Tuning a nanobody against a bacterial PqqD family protein

The starting design is a nanobody of 126 residues, and it has no reliably predicted way of sitting on its target, a bacterial protein of the PqqD family. Every structure and binding outcome here is a computational prediction, and none comes from an assay.

The target sequence, which may be one domain of the protein: MKAQEAVVFTDLDDGSAVLLHLDNKFYYSLNESGSFMWQLIEKNDGAMSKEKLVEALCEQFDVSPDQAQSDVSEFIEDLTREGLISVKSDS

The starting nanobody: QVQLQESGGGLVQAGGSLRLSCAASGGTFSRLNMAWFRQAPGKAREFAAGISKSGSTTDYEDSVKGRFTISRDNAKNTMYLQMNSLKPEDTAVYYCAAMHGINSGGLSDEEFYHYWGKGTQVTVSS

This is the structural model for those sequences.
Amino acid sequence: MKAQEAVVFTDLDDGSAVLLHLDNKFYYSLNESGSFMWQLIEKNDGAMSKEKLVEALCEQFDVSPDQAQSDVSEFIEDLTREGLISVKSDS
Amino acid sequence: QVQLQESGGGLVQAGGSLRLSCAASGGTFSRLNMAWFRQAPGKAREFAAGISKSGSTTDYEDSVKGRFTISRDNAKNTMYLQMNSLKPEDTAVYYCAAMHGINSGGLSDEEFYHYWGKGTQVTVSS
């Protein structure tokens, strides 16, 4: 999965973040775990997967694998719907 | 496009109650964080109450806390604001607002709301 180039990320001092989609001008608020996952997606330039995000979330936060899988799935679905990321069709 | 339609506004005596409704169409309601904002005459629009897409998180402006209750019915694609113990200072146009929820953050921040209703007038007389 790959962050769209038209999306601007701004890290906030409290661990949260904001995404700005330059094409639609919408701002999107991210909490601490959302900011963490976004930065992994952006840093890995298309190499990030759901499975790697679940693993990273479990290592960074005190969450169960089942809860992390659910949270990651919902996060990716939301980002895709809003055009903030692209997902490869053969993944 | 999400479209929002407010209803339930009107004139009420101080101490009375009103229930506002916001019907949403044109999207997936269960994925929307929603809020009520209000604008009193001659003042900036301000946050009144917000509710996350799941309904698990709510937030209230201090002056309405304990008097107003925000709720949602995802089966009916409708958000509600129950306003009790109304005061003349609650007189305002009340706007329904919605955003595509990624997380439950930013409920009180007007800049995150993508969709807005046209507003409904609430007038509280002494």

Residues are numbered sequentially along each chain, not by an antibody scheme. All the substitutions fall in CDR3, the nanobody's third binding loop, and each variant is built on the best design so far and compared with it.

1. Would a variant with Gly106 to Asp and Glu111 to Trp outcompete the starting design? With no settled pose, neither original residue has a known partner. Plausibly not: the two designs look evenly matched, and the start stays. Trp111 rests against the target's Tyr27, on a strand, while Asp106 grazes its Ser29, but together they bring no predicted advantage.

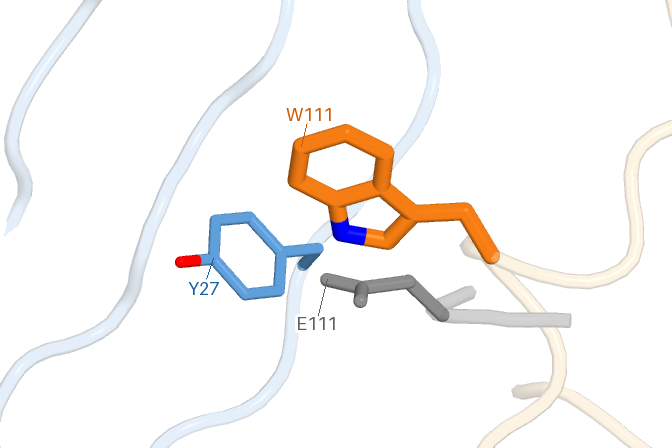
Glu111 to Trp beside the target's Tyr27, with the old side chain gray, the new one orange and target residues blue, as in all the close-ups. The close-ups each come from a single predicted structure, whose polar contacts are dashed; the text follows the consensus of the predictions, so the two can differ.

2. Does Phe112 to Ile make binding tighter or looser? The phenylalanine has no dependable contacts to compare against. Neither: the variant is predicted to bind about as well, and is set aside. Ile112 lies against the target's Val18, a natural pairing of nonpolar side chains that seems insufficient on its own.

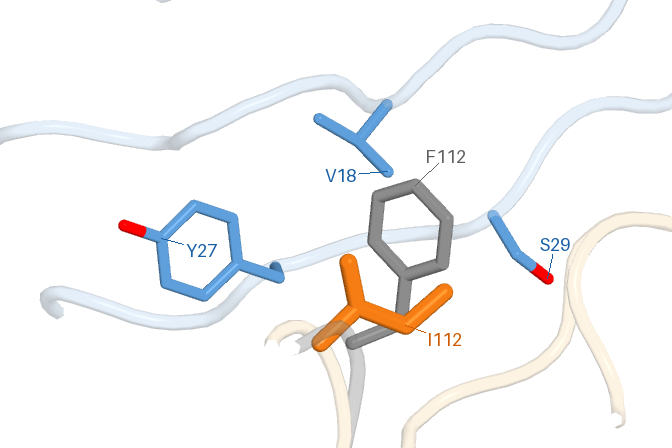
Phe112 to Ile near the target's Val18, Tyr27 and Ser29, with the designs superimposed.

3. What does Phe112 to Arg do to affinity? This puts a positive charge in place of the same unplaced ring. It lowers the predicted affinity, so Phe112 stays. The variant has no settled pose either, which leaves no contacts to explain the loss.

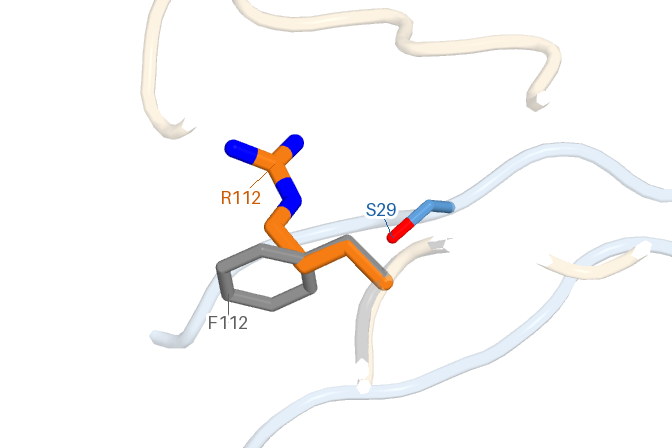
Phe112 to Arg near the target's Ser29, with the designs superimposed.

4. What is the likely effect of Glu111 to Phe together with Phe112 to Tyr? Both original residues still lack defined partners. Likely no real change in predicted binding, and the pair is dropped. Phe111 meets the target's Tyr27, and Tyr112 spreads across its Val18, Tyr27, Tyr28 and Ser29. A plausible set of contacts does not guarantee a gain.

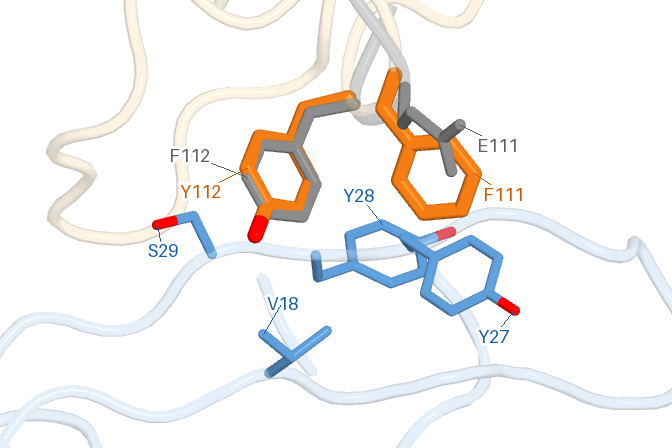
Glu111 to Phe and Phe112 to Tyr with the target's Val18, Tyr27, Tyr28 and Ser29.

5. Should His100 to Val count as a gain in binding? The histidine has no established contact in the starting design. No, the predicted effect is neutral, and the start remains the best design so far. With valine, the nanobody still finds no convincing position on the target.

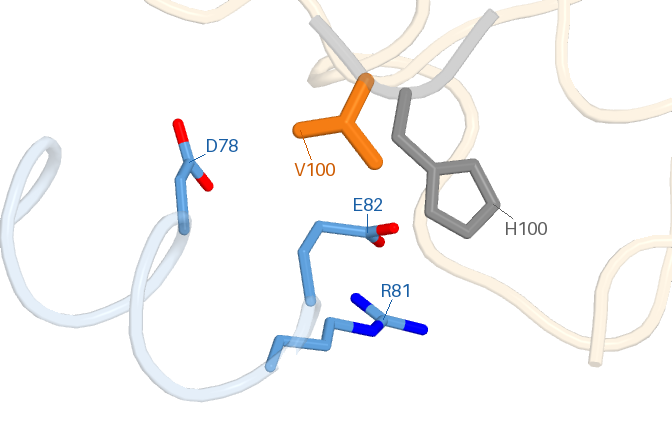
His100 to Val near the target's Asp78, Arg81 and Glu82.

6. Would a variant with Glu111 to Ile outcompete the starting design? Again the glutamate has no assigned partner. Yes, the prediction says it would, and it becomes the best design so far. Ile111 packs against the target's Tyr27. An aliphatic side chain probably suits that ring better than a carboxylate, which is costly to pull out of water. The aromatics tried here gave no gain, though each came with a second substitution.

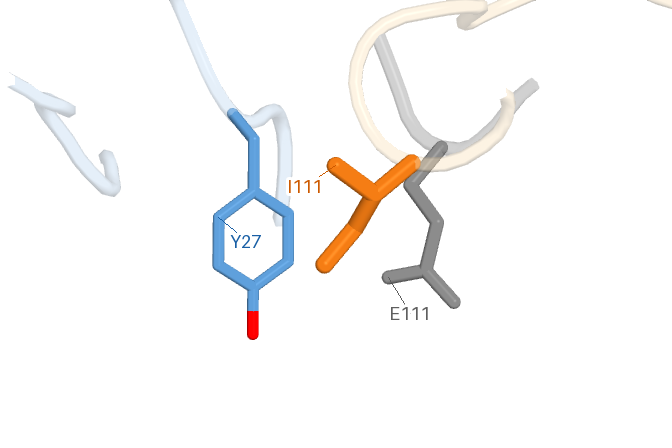
Glu111 to Ile beside the target's Tyr27.

7. Does His100 to Val with Gly101 to Ala make binding tighter or looser? In the new best design, His100 touches the target's Phe26 and Glu82 and hydrogen bonds to the latter, while Gly101 skims its Asp78. Tighter, by prediction, and both substitutions are carried forward. Val100 keeps only the packing against Glu82, and Ala101 still just brushes Asp78. Nearby, the binder's Ile102 leaves the target's Leu30, while the binder's Asn103 gains packing on Phe75 and hydrogen bonds to the backbones of Asn31 and Gly34. The loop may be settling into a better shape. Neither substitution can take the credit, since Val100 was tried alone only on the starting design.

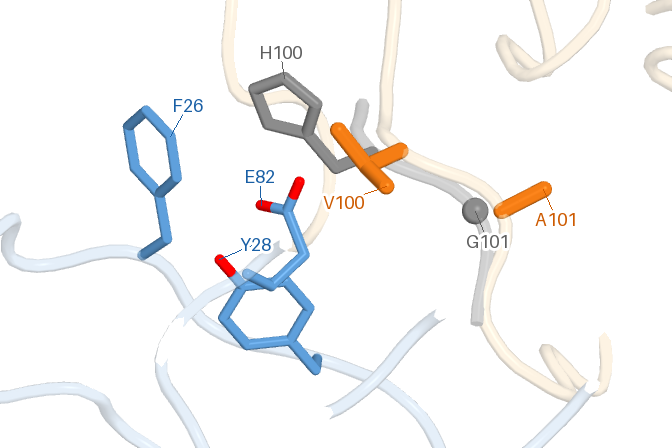
His100 to Val and Gly101 to Ala with the target's Phe26, Tyr28 and Glu82.

8. What does His114 to Phe do to affinity? The histidine packs against the target's Phe26 and Tyr28 and hydrogen bonds to the backbone of its Tyr27. Predicted affinity falls sharply, and His114 stays. The variant no longer has a trustworthy pose. Phenylalanine offers a ring but no nitrogen for hydrogen bonding, which suggests that the bond to the strand helps hold the loop in place.

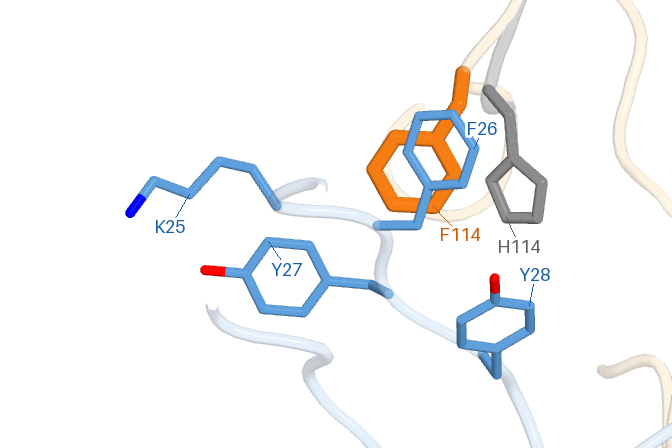
His114 to Phe near the target's Lys25, Phe26, Tyr27 and Tyr28, with the designs superimposed.

9. What is the likely effect of Phe112 to Leu? The ring now covers the target's Val18, Tyr27, Tyr28 and Ser29. Likely no real change in computed binding, so phenylalanine is retained. Leu112 reaches only Tyr27 and Ser29, and the binder's Asn103 loses its hydrogen bond to the target's Gly34. A somewhat smaller hydrophobic side chain appears to be enough here.

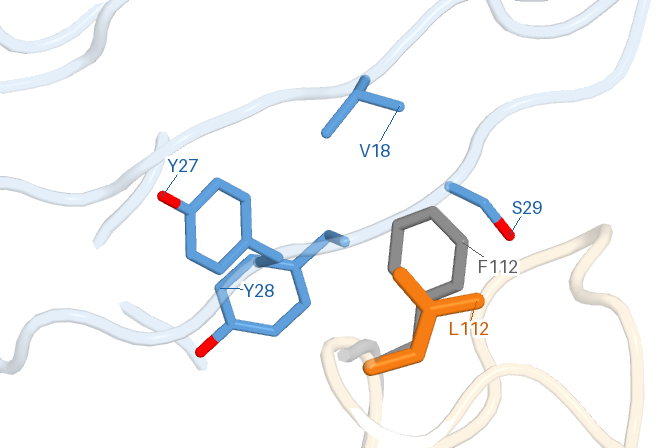
Phe112 to Leu with the target's Val18, Tyr27, Tyr28 and Ser29.

10. Should His114 to Leu count as a gain in binding? This again replaces the residue that touches the target's Phe26 and Tyr28 and bonds to the Tyr27 backbone. No, it loses predicted binding and is discarded. The pose shifts, placing Leu114 against Val18, Tyr27, Tyr28 and Ser29. The binder's Val2 reaches the target's Phe26, and its Arg31 trades a close approach to Arg81 for a salt bridge with Glu82. However, the binder's Lys53 loses its salt bridge to Glu74, and its Ile102 comes off Phe75. As with phenylalanine, the missing hydrogen bond is a likely cause.

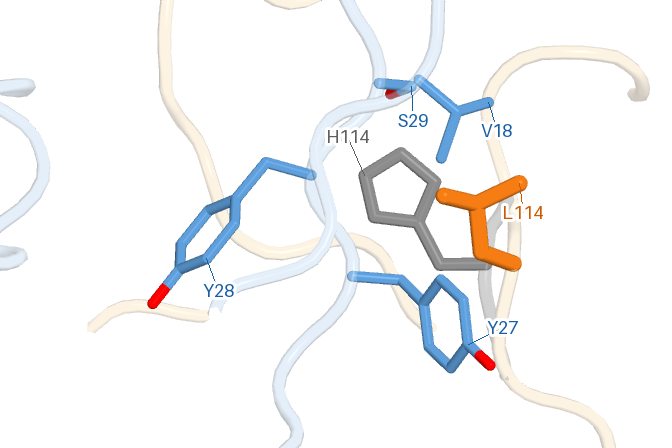
His114 to Leu with the target's Val18, Tyr27, Tyr28 and Ser29, with the designs superimposed.

11. Would a variant with Phe112 to Asn outcompete the best design so far? It puts a small amide where the ring lies over the target's Val18 and Tyr27 to Ser29. No, it is predicted to lose by a wide margin, and Phe112 stays. No reliable pose survives. Given that leucine is tolerated and arginine is not, this patch seems to need a nonpolar partner.

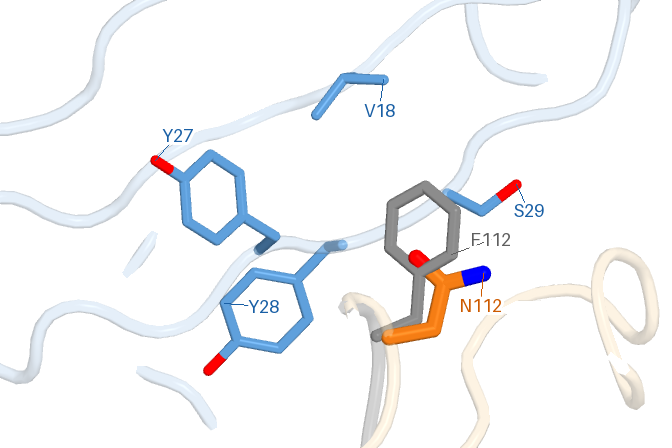
Phe112 to Asn near the target's Val18, Tyr27, Tyr28 and Ser29, with the designs superimposed.

12. Does Ile102 to Thr with Phe112 to Trp make binding tighter or looser? Ile102 nestles between the target's strand residue Tyr28 and its helical Phe75, Asp78, Leu79 and Glu82, while Phe112 covers the patch around Val18. Far looser, in the prediction, and neither substitution is kept. The pose becomes uncertain. Threonine may be too polar for its largely hydrophobic pocket, or tryptophan too bulky for its patch, and this variant cannot separate the two.

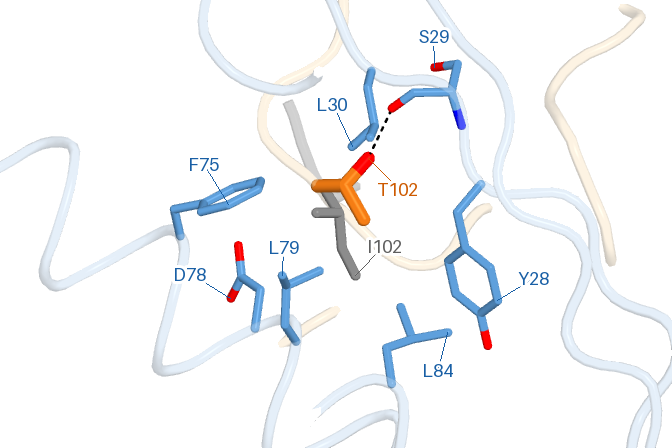
Ile102 to Thr near the target's Tyr28, Ser29, Leu30, Phe75, Asp78, Leu79 and Leu84.

13. What does Gly105 to Ala do to affinity? The glycine makes only glancing contact with the target's Ser29. It raises the predicted affinity, and Ala105 joins the best design so far. Its backbone hydrogen bonds to Ser29, and it packs against the target's Asn31, although the binder's Asn103 gives up hydrogen bonds to Asn31 and Gly34. Alanine restricts the backbone more than glycine does, which may hold the loop in a shape suited to the new bond.

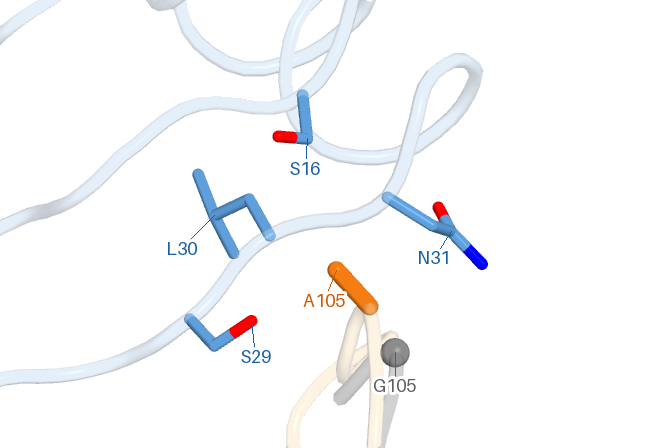
Gly105 to Ala with the target's Ser16, Ser29, Leu30 and Asn31.

14. What is the likely effect of Ile111 to Tyr? The isoleucine sits against the target's Tyr27. Likely a loss in predicted binding, so the variant is passed over. Tyr111 hardly reaches Tyr27. A long, rigid ring seems to fit this spot less well than a compact aliphatic group, consistent with the earlier aromatic variants bringing no gain.

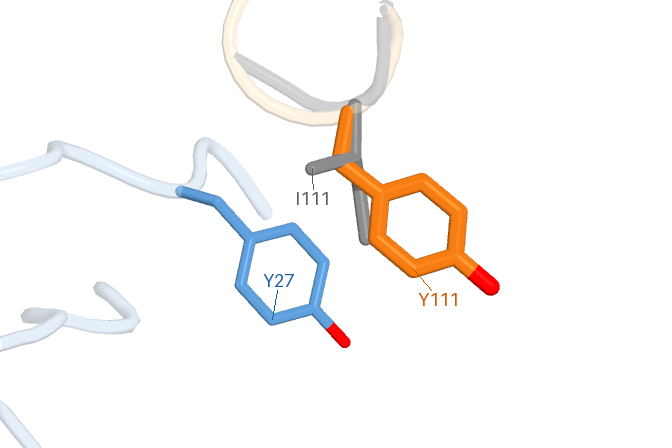
Ile111 to Tyr beside the target's Tyr27.

15. Should Ile111 to Leu count as a gain in binding? This swaps the residue on the target's Tyr27 for its isomer. Yes, it gains predicted binding, and Leu111 is carried forward. It packs on the same tyrosine, while the binder's Ala105 stops packing on the target's Asn31. The contacts do not explain the gain, though moving the branch farther from the backbone may ease the fit.

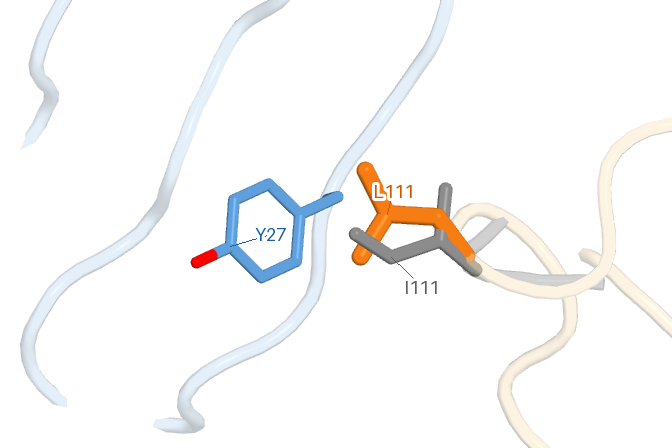
Ile111 to Leu beside the target's Tyr27.

16. Would a variant with Phe112 to Tyr outcompete the best design so far? It adds a hydroxyl to the ring lying on the target's Val18, Tyr27, Tyr28 and Ser29. No, it is expected to lose, and phenylalanine stays. Tyr112 touches the same residues, while the binder's Asn103 gains a hydrogen bond to the target's Asn31 backbone and stops packing on Gly34. The hydroxyl may cost more to bury than it returns. Its earlier neutral showing came alongside Phe111 and against a weaker reference.

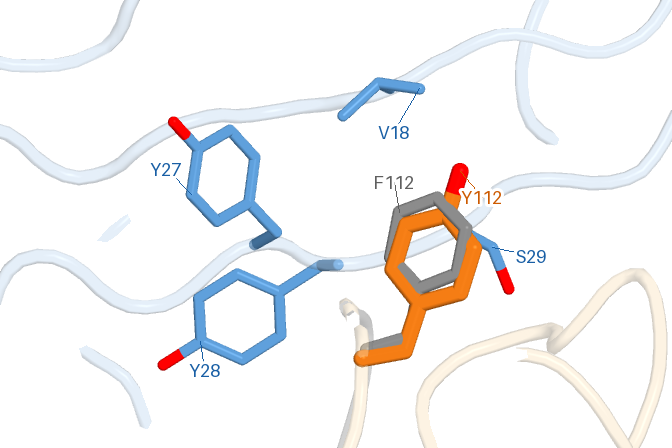
Phe112 to Tyr with the target's Val18, Tyr27, Tyr28 and Ser29.

17. Does Asn103 to Gly make binding tighter or looser? The asparagine shares a backbone-to-backbone hydrogen bond with the target's Asn31, bonds to Ser33, and packs on Gly34 and Phe75. Much looser, as modelled, so Asn103 stays. Gly103 makes only a backbone hydrogen bond to Asp78. The binder's Ile102 trades the target's Glu82 for Leu30, and Ala105 loses its bond to Ser29. The asparagine probably braces this whole stretch of the loop.

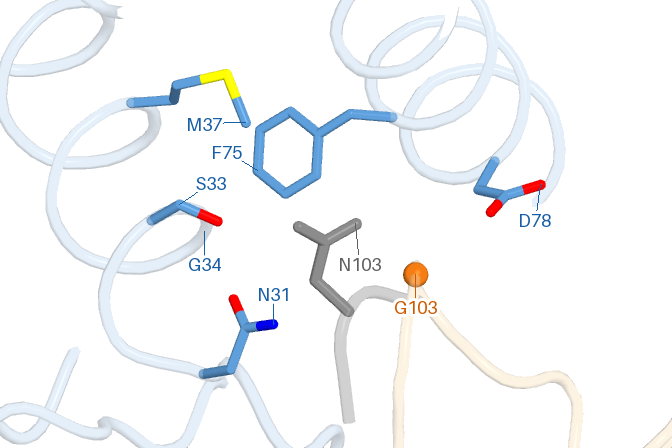
Asn103 to Gly with the target's Asn31, Ser33, Gly34, Met37, Phe75 and Asp78.

18. What do Asn103 to Gly and Leu111 to Gly together do to affinity? Asn103 engages the target's Asn31, Ser33, Gly34 and Phe75, and Leu111 rests on its Tyr27. They lower predicted affinity steeply, and both are rejected. Gly103 again bonds to Asp78, Gly111 has no lasting contact, and the pose shifts. The binder's Arg31, Val100 and Ile102 pick up the target's Glu82, Tyr28 and Leu30, respectively. Its Lys53, Ile102 and Ala105 let go of Glu74, Glu82 and Ser29. Gly103 alone already causes a large loss, so the share due to Gly111 is unclear.

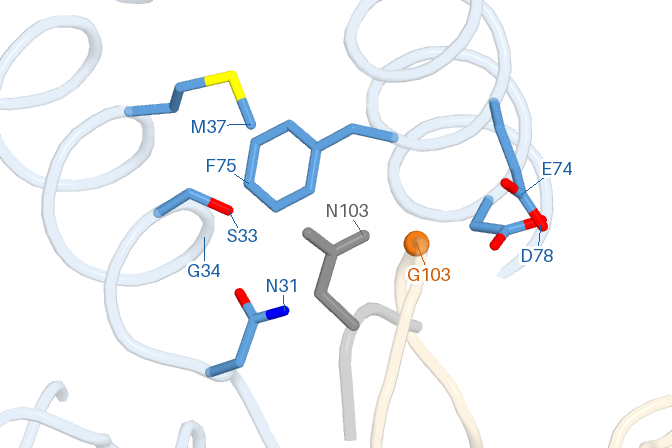
Asn103 to Gly with the target's Asn31, Ser33, Gly34, Met37, Glu74, Phe75 and Asp78.

The best design overall is variant 15, which carries His100 to Val, Gly101 to Ala, Gly105 to Ala and Glu111 to Leu. It is predicted to bind far better than the start, with moderate confidence in the modelled interface.

Its sequence: QVQLQESGGGLVQAGGSLRLSCAASGGTFSRLNMAWFRQAPGKAREFAAGISKSGSTTDYEDSVKGRFTISRDNAKNTMYLQMNSLKPEDTAVYYCAAMVAINSAGLSDELFYHYWGKGTQVTVSS

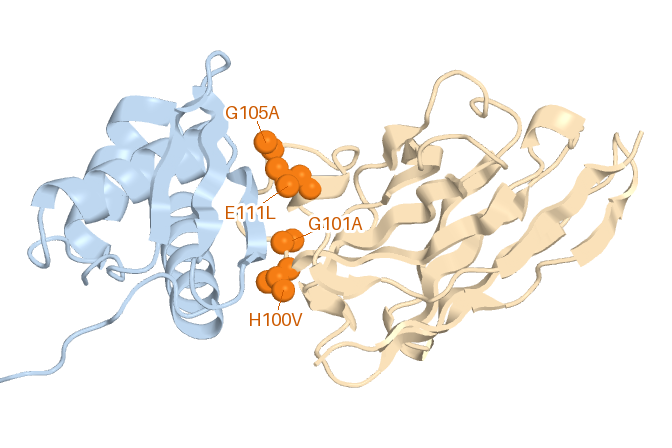
The final complex, with the target pale blue, the binder pale orange and side chains that differ from the start as orange spheres.

Against this target, the predictions favor a CDR3 that covers the strand from Phe26 to Ser29 and reaches the neighboring helices. On the strand side, they favor an aliphatic residue at binder position 111, with leucine the best of those tried, and phenylalanine or leucine at 112. His114 supplies a hydrogen bond to the target's Tyr27 backbone, and the binder's Tyr115 adds packing on Phe26.

Toward the helices, the predictions favor Asn103 for its hydrogen bonds and packing, Ala105 over glycine, and Val100 with Ala101 as a pair. Ile102 fills the largely hydrophobic pocket by the target's Tyr28, Phe75 and Leu79, though it is never varied alone. Outside CDR3, the binder's Lys53 forms a salt bridge with the target's Glu74, and its Arg31 lies close to the like-charged Arg81, but neither is tested.

The predictions argue against glutamate or tyrosine at 111, polar or charged side chains at 112, purely hydrophobic replacements for His114, and glycine at 103.